# Shaping a nanobody against dihydrofolate reductase

An arginine stands out on a loop of dihydrofolate reductase from an unclassified Veillonella, a positive charge directly after a leucine, an isoleucine and a tryptophan. A nanobody is modelled against this site and altered one substitution at a time. Every statement about binding rests on a computed assessment of a predicted structure, and nothing is measured.

Target sequence: MLAMIVAVAENGVIGKDNQLIWRIPEDLAYFKQRTTGHVIIMGRKTLESLPFLLPNREHWVITSQLDYIPPYEGVKVFHSPEEAAQEAQDIELAYCIGGAQVYASMAPYADRLYVTELHRAFTGDVTFTEHTKPEWMEIERIPGAGQEDLSYDFVTYERRK

Starting nanobody: QVQLQESGGGLVQAGGSLRLSCAASRSIDSLLSMNWYRQPPGMQRELVATIFRTGDTIYADSVKGRFTISRDRARNTVYLQMNSLKPEDTGVYYCNAEDGLNRFVPPKEYWGQGTQVTVSS

The two are predicted to dock like this:
Amino acid sequence: MLAMIVAVAENGVIGKDNQLIWRIPEDLAYFKQRTTGHVIIMGRKTLESLPFLLPNREHWVITSQLDYIPPYEGVKVFHSPEEAAQEAQDIELAYCIGGAQVYASMAPYADRLYVTELHRAFTGDVTFTEHTKPEWMEIERIPGAGQEDLSYDFVTYERRK
Amino acid sequence: QVQLQESGGGLVQAGGSLRLSCAASRSIDSLLSMNWYRQPPGMQRELVATIFRTGDTIYADSVKGRFTISRDRARNTVYLQMNSLKPEDTGVYYCNAEDGLNRFVPPKEYWGQGTQVTVSS
Repeated sequence: MLAMIVAVAENGVIGKDNQLIWRIPEDLAYFKQRTTGHVIIMGRKTLESLPFLLPNREHWVITSQLDYIPPYEGVKVFHSPEEAAQEAQDIELAYCIGGAQVYASMAPYADRLYVTELHRAFTGDVTFTEHTKPEWMEIERIPGAGQEDLSYDFVTYERRK
Repeated sequence: QVQLQESGGGLVQAGGSLRLSCAASRSIDSLLSMNWYRQPPGMQRELVATIFRTGDTIYADSVKGRFTISRDRARNTVYLQMNSLKPEDTGVYYCNAEDGLNRFVPPKEYWGQGTQVTVSS
């Protein structure tokens, strides 16, 4: 099963240059809880931004660079979203974790979205709006604890059959 | 590694104003956020204001409309303009920086030594 996991501001912004633009410790904990023990799928820039491989997760990278050598051992390299999605179907659960181009290219193959919905707009240059499309049905909404000037919900969407 | 140095604290009458400054040893454009915290006498440290690298700001409810966080990128300095000061604003004010732009790894925090603000009635 392929899922996508993302935090999104009220105006659809998810970041600037695939980098963090807000402080939400509860969301980072949620990400760790959901992804630990599973495959995580990302773009090259996201992989290269990591200071180390995330513990207890298998890392898959999608890149158009045919001669790409990952900076870490044990990273599985794909040169098409279709190949990564096909392999993800043969495993219990894989999470697409970004960036924006990987979200867009993997969206057709995703069965589930885990979206942290921030109830405030943020300034940024990258957006995610997949969960607003009619093919997605909200199946769970859990209020976050919140923090000063910022409330959020942890929302699960499933693709309509 | 980020070194932070606060200045501008002091004694002021209720209704008065102060401007705090925090100089960073590294470009503030490379940091997730610059923050002001305060520790009132006998209380826990609490967030006062945040400015993110995007320019977005967050304020504690108790200071909204009275305090303004701003920055000077060229000088790697963050400011807290404190207007309409009240005795309950008394405390040690700390500059804080969050270093880390990765969405999957906790940012590292750096703290200044603090500057005393005392608001007399």

Residues are numbered sequentially along each chain, without an antibody numbering scheme.

## The acidic edge and the loop around target Leu20

Binder Tyr59, in CDR2, hydrogen-bonds through its backbone to target Asp149. What does Y59D do to the starting design?

Result: Computed binding goes down. The backbone bond survives, but the new carboxylate lies close to that of Asp149, and the like charges probably repel. New contacts from binder Arg103 to target Val6, Ala7 and Asp27 do not make up the difference.

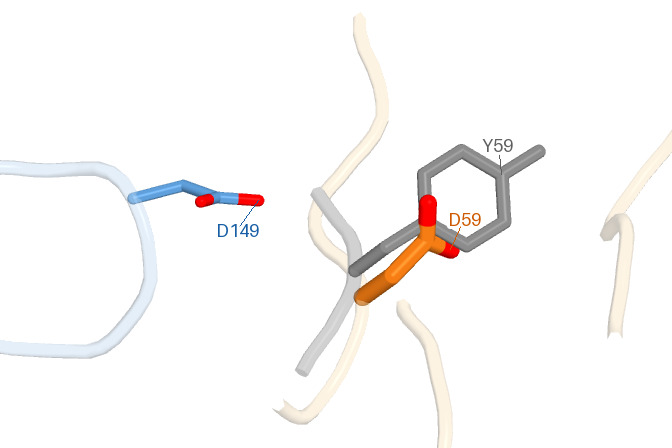
Y59D beside target Asp149, with the old side chain gray, the new one orange and target residues blue. Each close-up shows one of several predicted models, with close polar atoms joined by dashes; a bond that most other predictions lack is treated as absent in the text.

Binder Leu32, in CDR1, rests against target Leu20, Ile21 and Trp22. How does its isomer fare in L32I?

Result: The predicted loss is large. Ile32 misses Ile21, and binder Asn35, Thr50 and Phe52 all lose touch with target Arg23. Branching nearer the backbone may change how the nanobody sits on this loop.

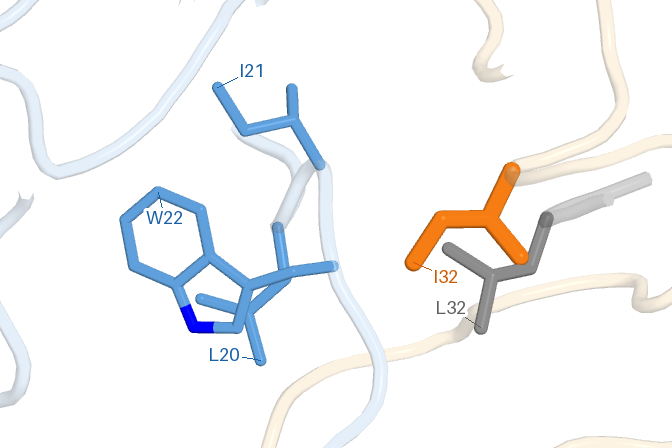
L32I with target Leu20, Ile21 and Trp22.

In CDR3, binder Leu101 lies against target Gln19 and pairs backbone to backbone with target Leu20. What follows from L101V?

Result: Computed binding is about level, and the starting design is retained. Valine keeps both interactions, which suggests that leucine's extra length adds little here.

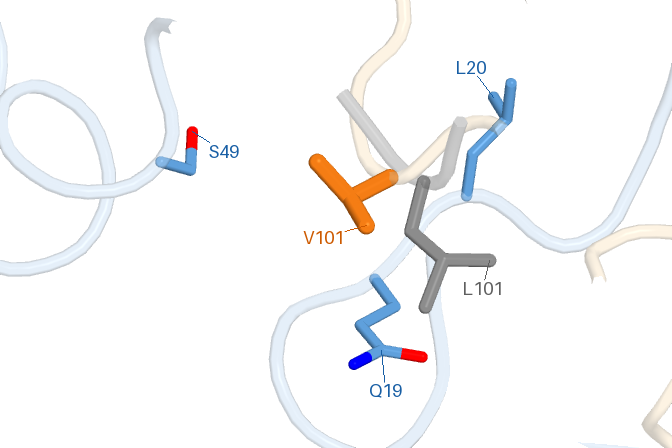
L101V with target Gln19, Leu20 and Ser49.

Binder Arg103, also in CDR3, touches target Leu20 and hydrogen-bonds to the backbone of target Ile97. What happens with R103K?

Result: Computed binding goes up, making this the best design so far, and R103K is carried forward. Lysine stays against Leu20 but gives up the bond to Ile97. Its smaller charged tip may be easier to accommodate, though the contacts alone do not explain the gain.

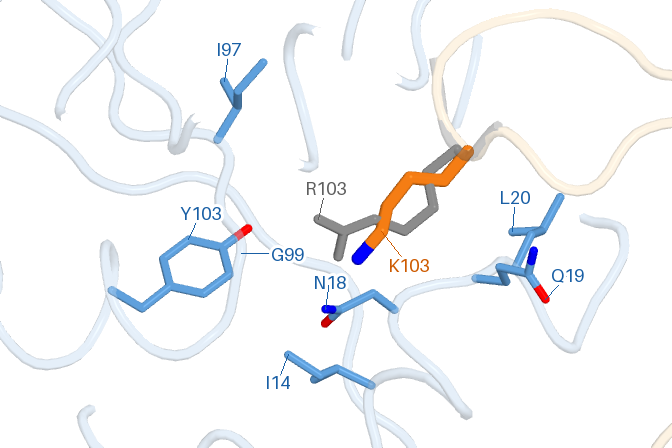
R103K among target residues including Ile14, Gln19, Leu20 and Ile97.

With Lys103 in place, binder Leu32 touches target Leu20 and Ile21. What does an aromatic ring do there, in L32Y?

Result: This design is expected to be a much weaker binder. The prediction yields no reliable placement, so new contacts cannot be read. Tyrosine may be too bulky for the space.

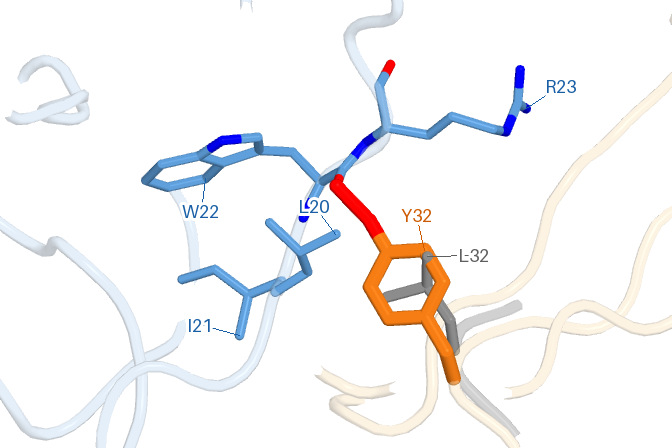
L32Y with target Leu20, Ile21, Trp22 and Arg23.

What if L32G instead removes the binder side chain that meets target Leu20 and Ile21?

Result: The design scores far below the best so far. Gly32 has no lasting contact with the target, and binder Phe52 comes away from target Arg23. Taken with isoleucine and tyrosine, this suggests that the hydrophobic patch suits both the size and the shape of leucine.

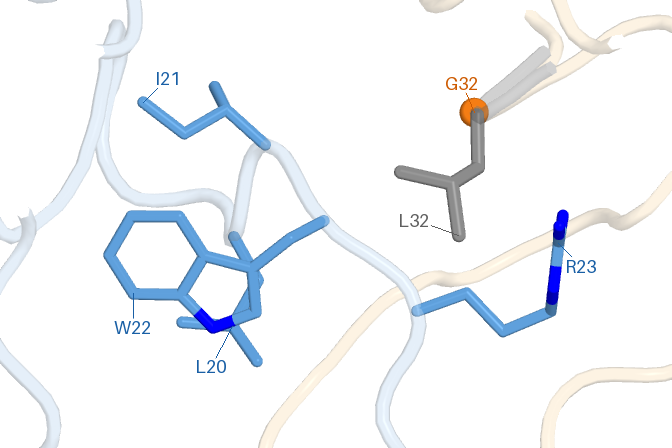
L32G with target Leu20, Ile21, Trp22 and Arg23.

## The CDR2 face and the hydrophobic pocket

Binder Phe52, in CDR2, nestles against target Trp22, Arg23 and Phe122. What comes of adding a hydroxyl with F52Y?

Result: There is a predicted loss. The ring keeps Trp22 and Phe122 but leaves Arg23, which also loses its hydrogen bonds from binder Asn35 and Thr50. The hydroxyl may nudge the arginine out of position.

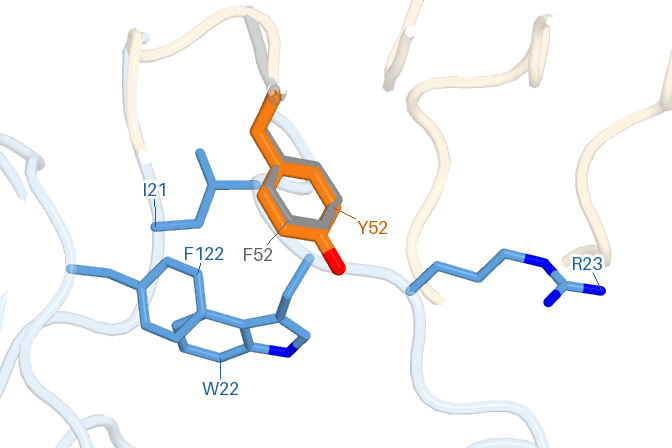
F52Y with target Ile21, Trp22, Arg23 and Phe122.

Binder Asp56, in CDR2, touches target Phe122 and hydrogen-bonds to the backbone and side chain of target Thr123. How does the longer acid of D56E compare?

Result: Computed binding drops sharply. Glutamate makes the same set of contacts, so these do not account for the drop. One possibility is that the longer chain must adopt a strained shape to keep them.

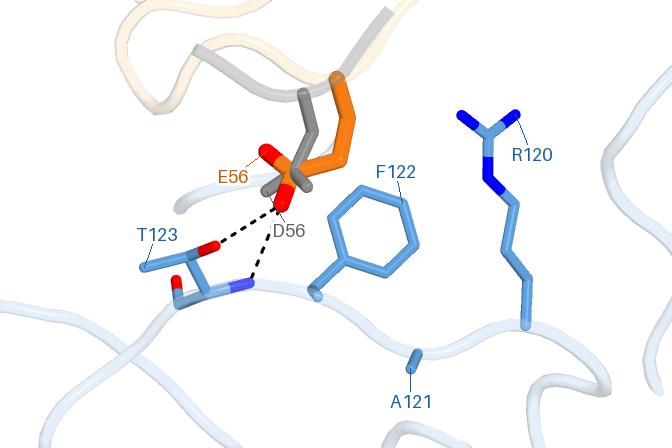
D56E with target Arg120, Ala121, Phe122 and Thr123.

Binder Phe104 reaches from CDR3 into a pocket lined by target Phe31, Thr46, Leu50, Leu54 and Ile97. What is the effect of F104S?

Result: A large predicted loss follows, and the nanobody can no longer be positioned with confidence. A small, polar serine would presumably leave this mostly oily pocket unfilled.

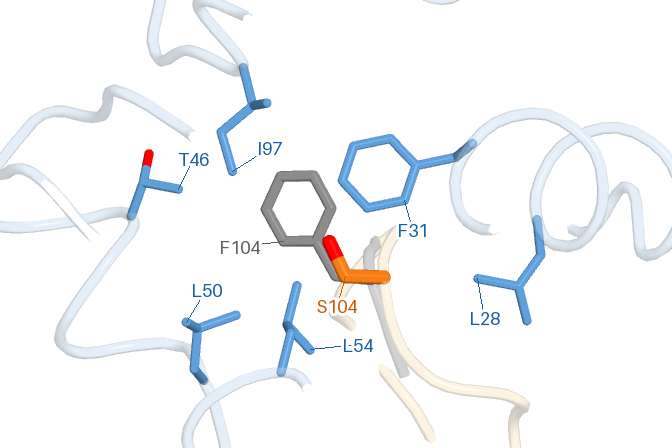
F104S with target Leu28, Phe31, Thr46, Leu50, Leu54 and Ile97.

Back at binder Tyr59, whose backbone bonds to target Asp149, what does Y59H bring?

Result: The design is expected to be a weaker binder. Histidine only grazes target Glu148 and Asp149, and the backbone bond is gone. Since aspartate also falls short, the tyrosine side chain may help hold this stretch of CDR2 in place.

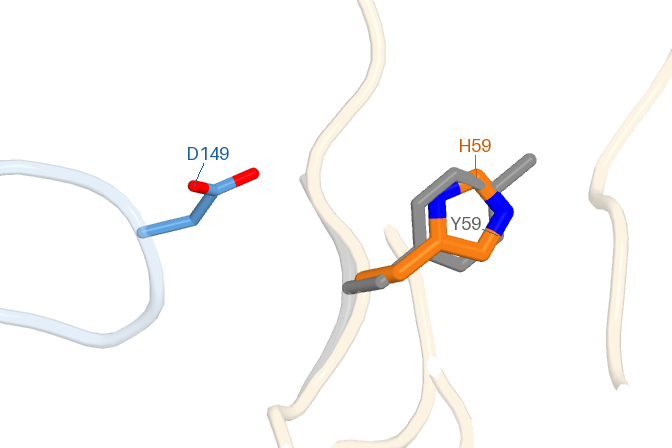
Y59H beside target Asp149.

## Target Arg23, its loop and the pocket beside it

Binder Glu98, in CDR3, lies along target Arg23 and forms a salt bridge with it. How does E98G fare?

Result: Computed binding goes down steeply. Glycine makes no stable target contact, and binder Asn35, Thr50 and Phe52 also let go of Arg23, although binder Pro107 now meets it. The negative charge probably holds the arginine where its other partners can reach it.

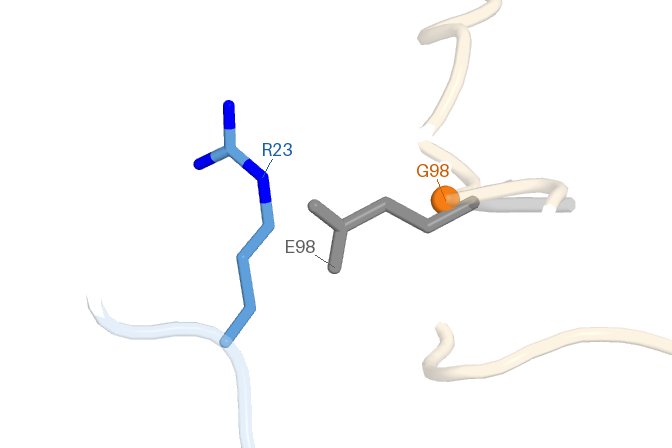
E98G beside target Arg23.

Binder Val105, in CDR3, sits against target Pro51 and Phe52. What does the extra carbon of V105I do?

Result: Predicted binding is essentially unchanged, and valine stays. Isoleucine touches the same residues, so this spot appears to have room for the added bulk without rewarding it.

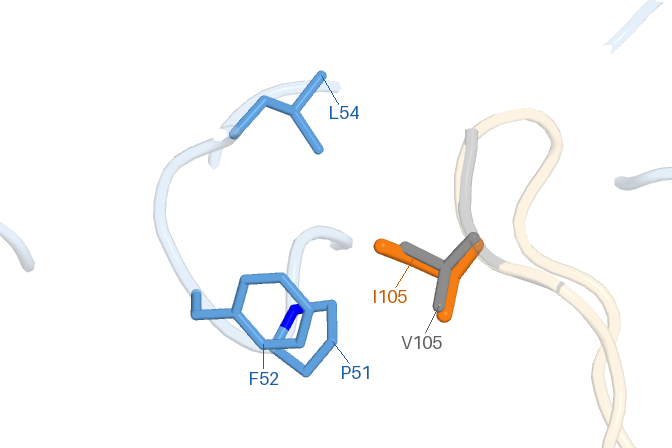
V105I with target Pro51, Phe52 and Leu54.

What happens when F104I puts an aliphatic side chain where the binder's ring meets target Phe31, Thr46, Leu50, Leu54 and Ile97?

Result: It scores far below the best design so far. Isoleucine reaches Phe31, Leu50 and Leu54 but not Thr46 or Ile97, and the bonds from binder Asn35 and Thr50 to target Arg23 disappear. Together with serine, this implies that the pocket needs the ring's reach and shape as well as its hydrophobicity.

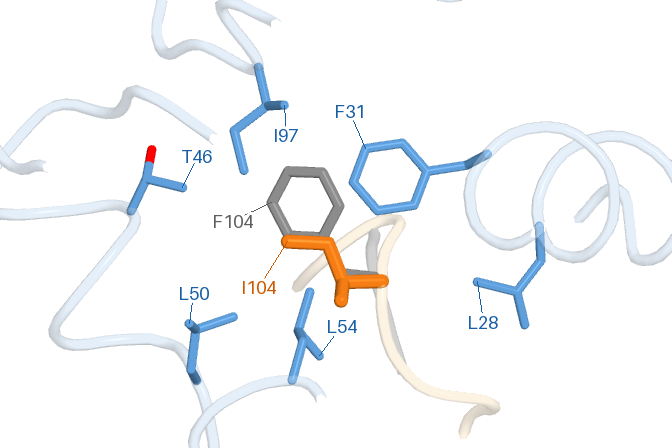
F104I with target Leu28, Phe31, Thr46, Leu50, Leu54 and Ile97.

Binder Thr50, in CDR2, hydrogen-bonds to target Arg23. Where does T50G lead?

Result: It leads to a predicted loss. Glycine has no consistent contact with the target, and binder Asn35 and Phe52 separate from Arg23 too. The arginine's partners seem to depend on one another.

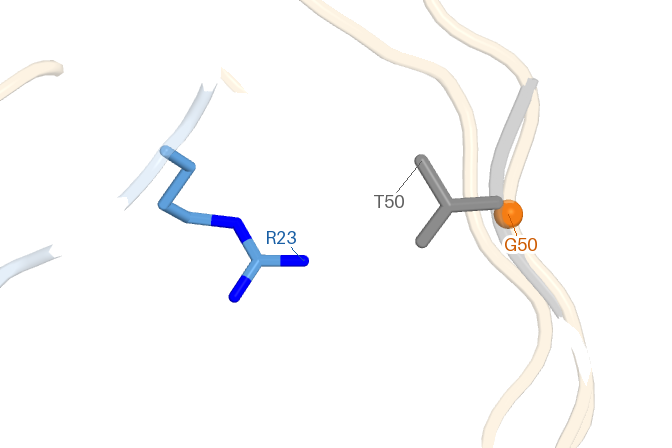
T50G beside target Arg23.

Binder Arg53, in CDR2, hydrogen-bonds to target Gln19 and to the backbones of target Lys16 and Leu20. What does R53Y change?

Result: The design is expected to be a stronger binder and becomes the best so far, so R53Y is carried forward with R103K. Tyrosine keeps the bond to Leu20, drops the others and settles against target Ile21, while binder Phe52 loses target Phe122. Covering the nonpolar Ile21 may be worth more than the lost bonds, and removing a positive charge near Lys16 could also help.

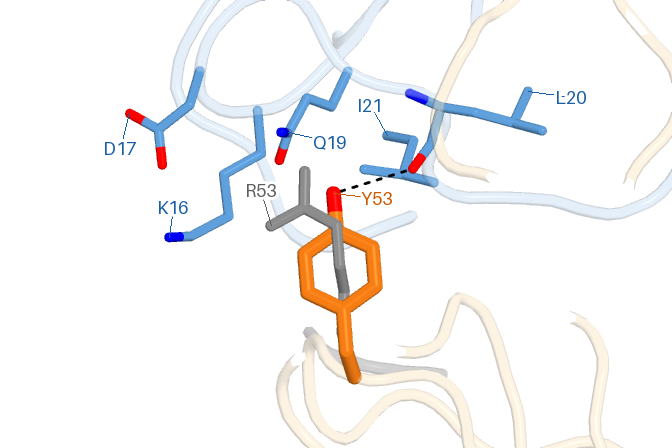
R53Y with target Lys16, Asp17, Gln19, Leu20 and Ile21.

Binder Asn35, in CDR1, hydrogen-bonds to target Arg23. How does the design respond to N35V?

Result: Computed binding falls a long way. Valine's side chain cannot accept a hydrogen bond and finds no regular partner on the target. Binder Thr50 and Phe52 lose Arg23, and binder Leu32 loses target Leu20. Fresh CDR2 contacts with target Lys16 and Phe122 apparently cannot replace the network around the arginine.

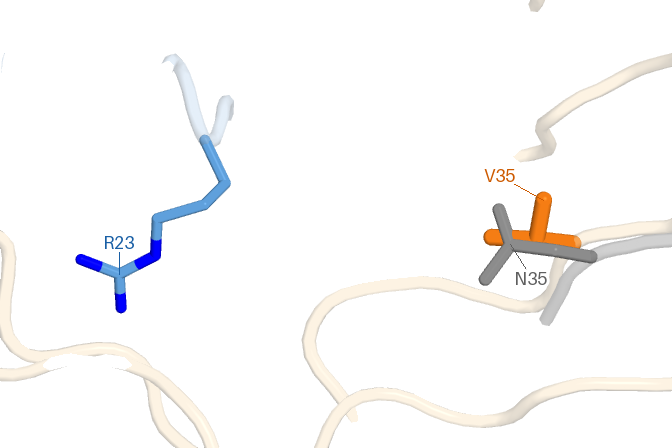
N35V beside target Arg23.

Binder Pro106, in CDR3, leans on Leu28 in a target helix. What is the outcome of P106T?

Result: The design scores about level with the best so far, and proline is retained. Threonine only brushes Leu28, and binder Phe104 loses target Leu50, which suggests that these particular contacts can loosen at little cost.

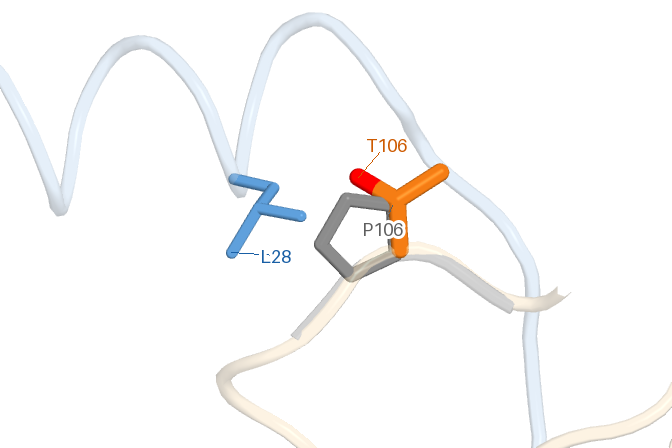
P106T beside target Leu28.

## The whole interface

The best design overall combines R103K and R53Y, and is expected to be a much stronger binder than the starting nanobody. Its interface is predicted with confidence. In that model, binder Lys103 lies against target Gln19 and Leu20 and hydrogen-bonds to the backbone of target Ile14.

Final nanobody: QVQLQESGGGLVQAGGSLRLSCAASRSIDSLLSMNWYRQPPGMQRELVATIFYTGDTIYADSVKGRFTISRDRARNTVYLQMNSLKPEDTGVYYCNAEDGLNKFVPPKEYWGQGTQVTVSS

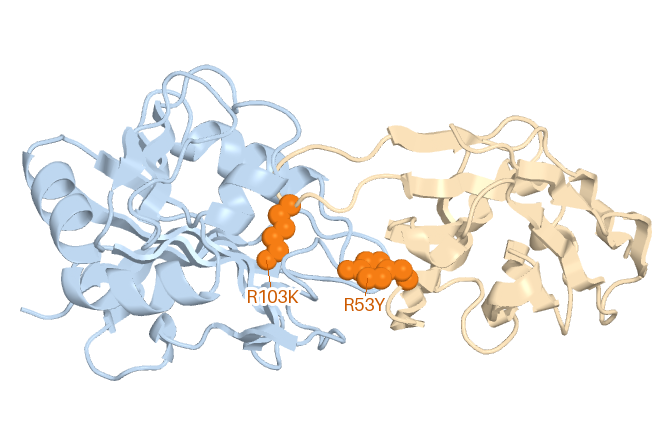
The whole final complex, with the target pale blue, the binder pale orange and the substituted side chains Tyr53 and Lys103 as orange spheres.

What does this target want from a binder?

The predictions favor surrounding target Arg23 with an acid at binder position 98, hydrogen-bond partners such as Asn35 and Thr50, and a plain phenyl ring at 52. Each substitution tried in this group also disturbs the other members. They likewise favor phenylalanine at binder position 104 to fill the hydrophobic pocket, leucine at 32 against target Leu20 and Ile21, the short acid aspartate at 56 beside target Thr123, and tyrosine at 59.

Along the loop bearing target Leu20, computed binding is better with tyrosine at binder position 53 and lysine at 103 than with arginine. Binder positions 101, 105 and 106 each tolerate the one alternative tried.

The predictions argue against stripping away a partner of target Arg23, shrinking the ring in the pocket, or placing an acid at binder position 59 next to target Asp149. Even conservative substitutions call for care where the fit is close, since L32I, F52Y and D56E all lower computed binding.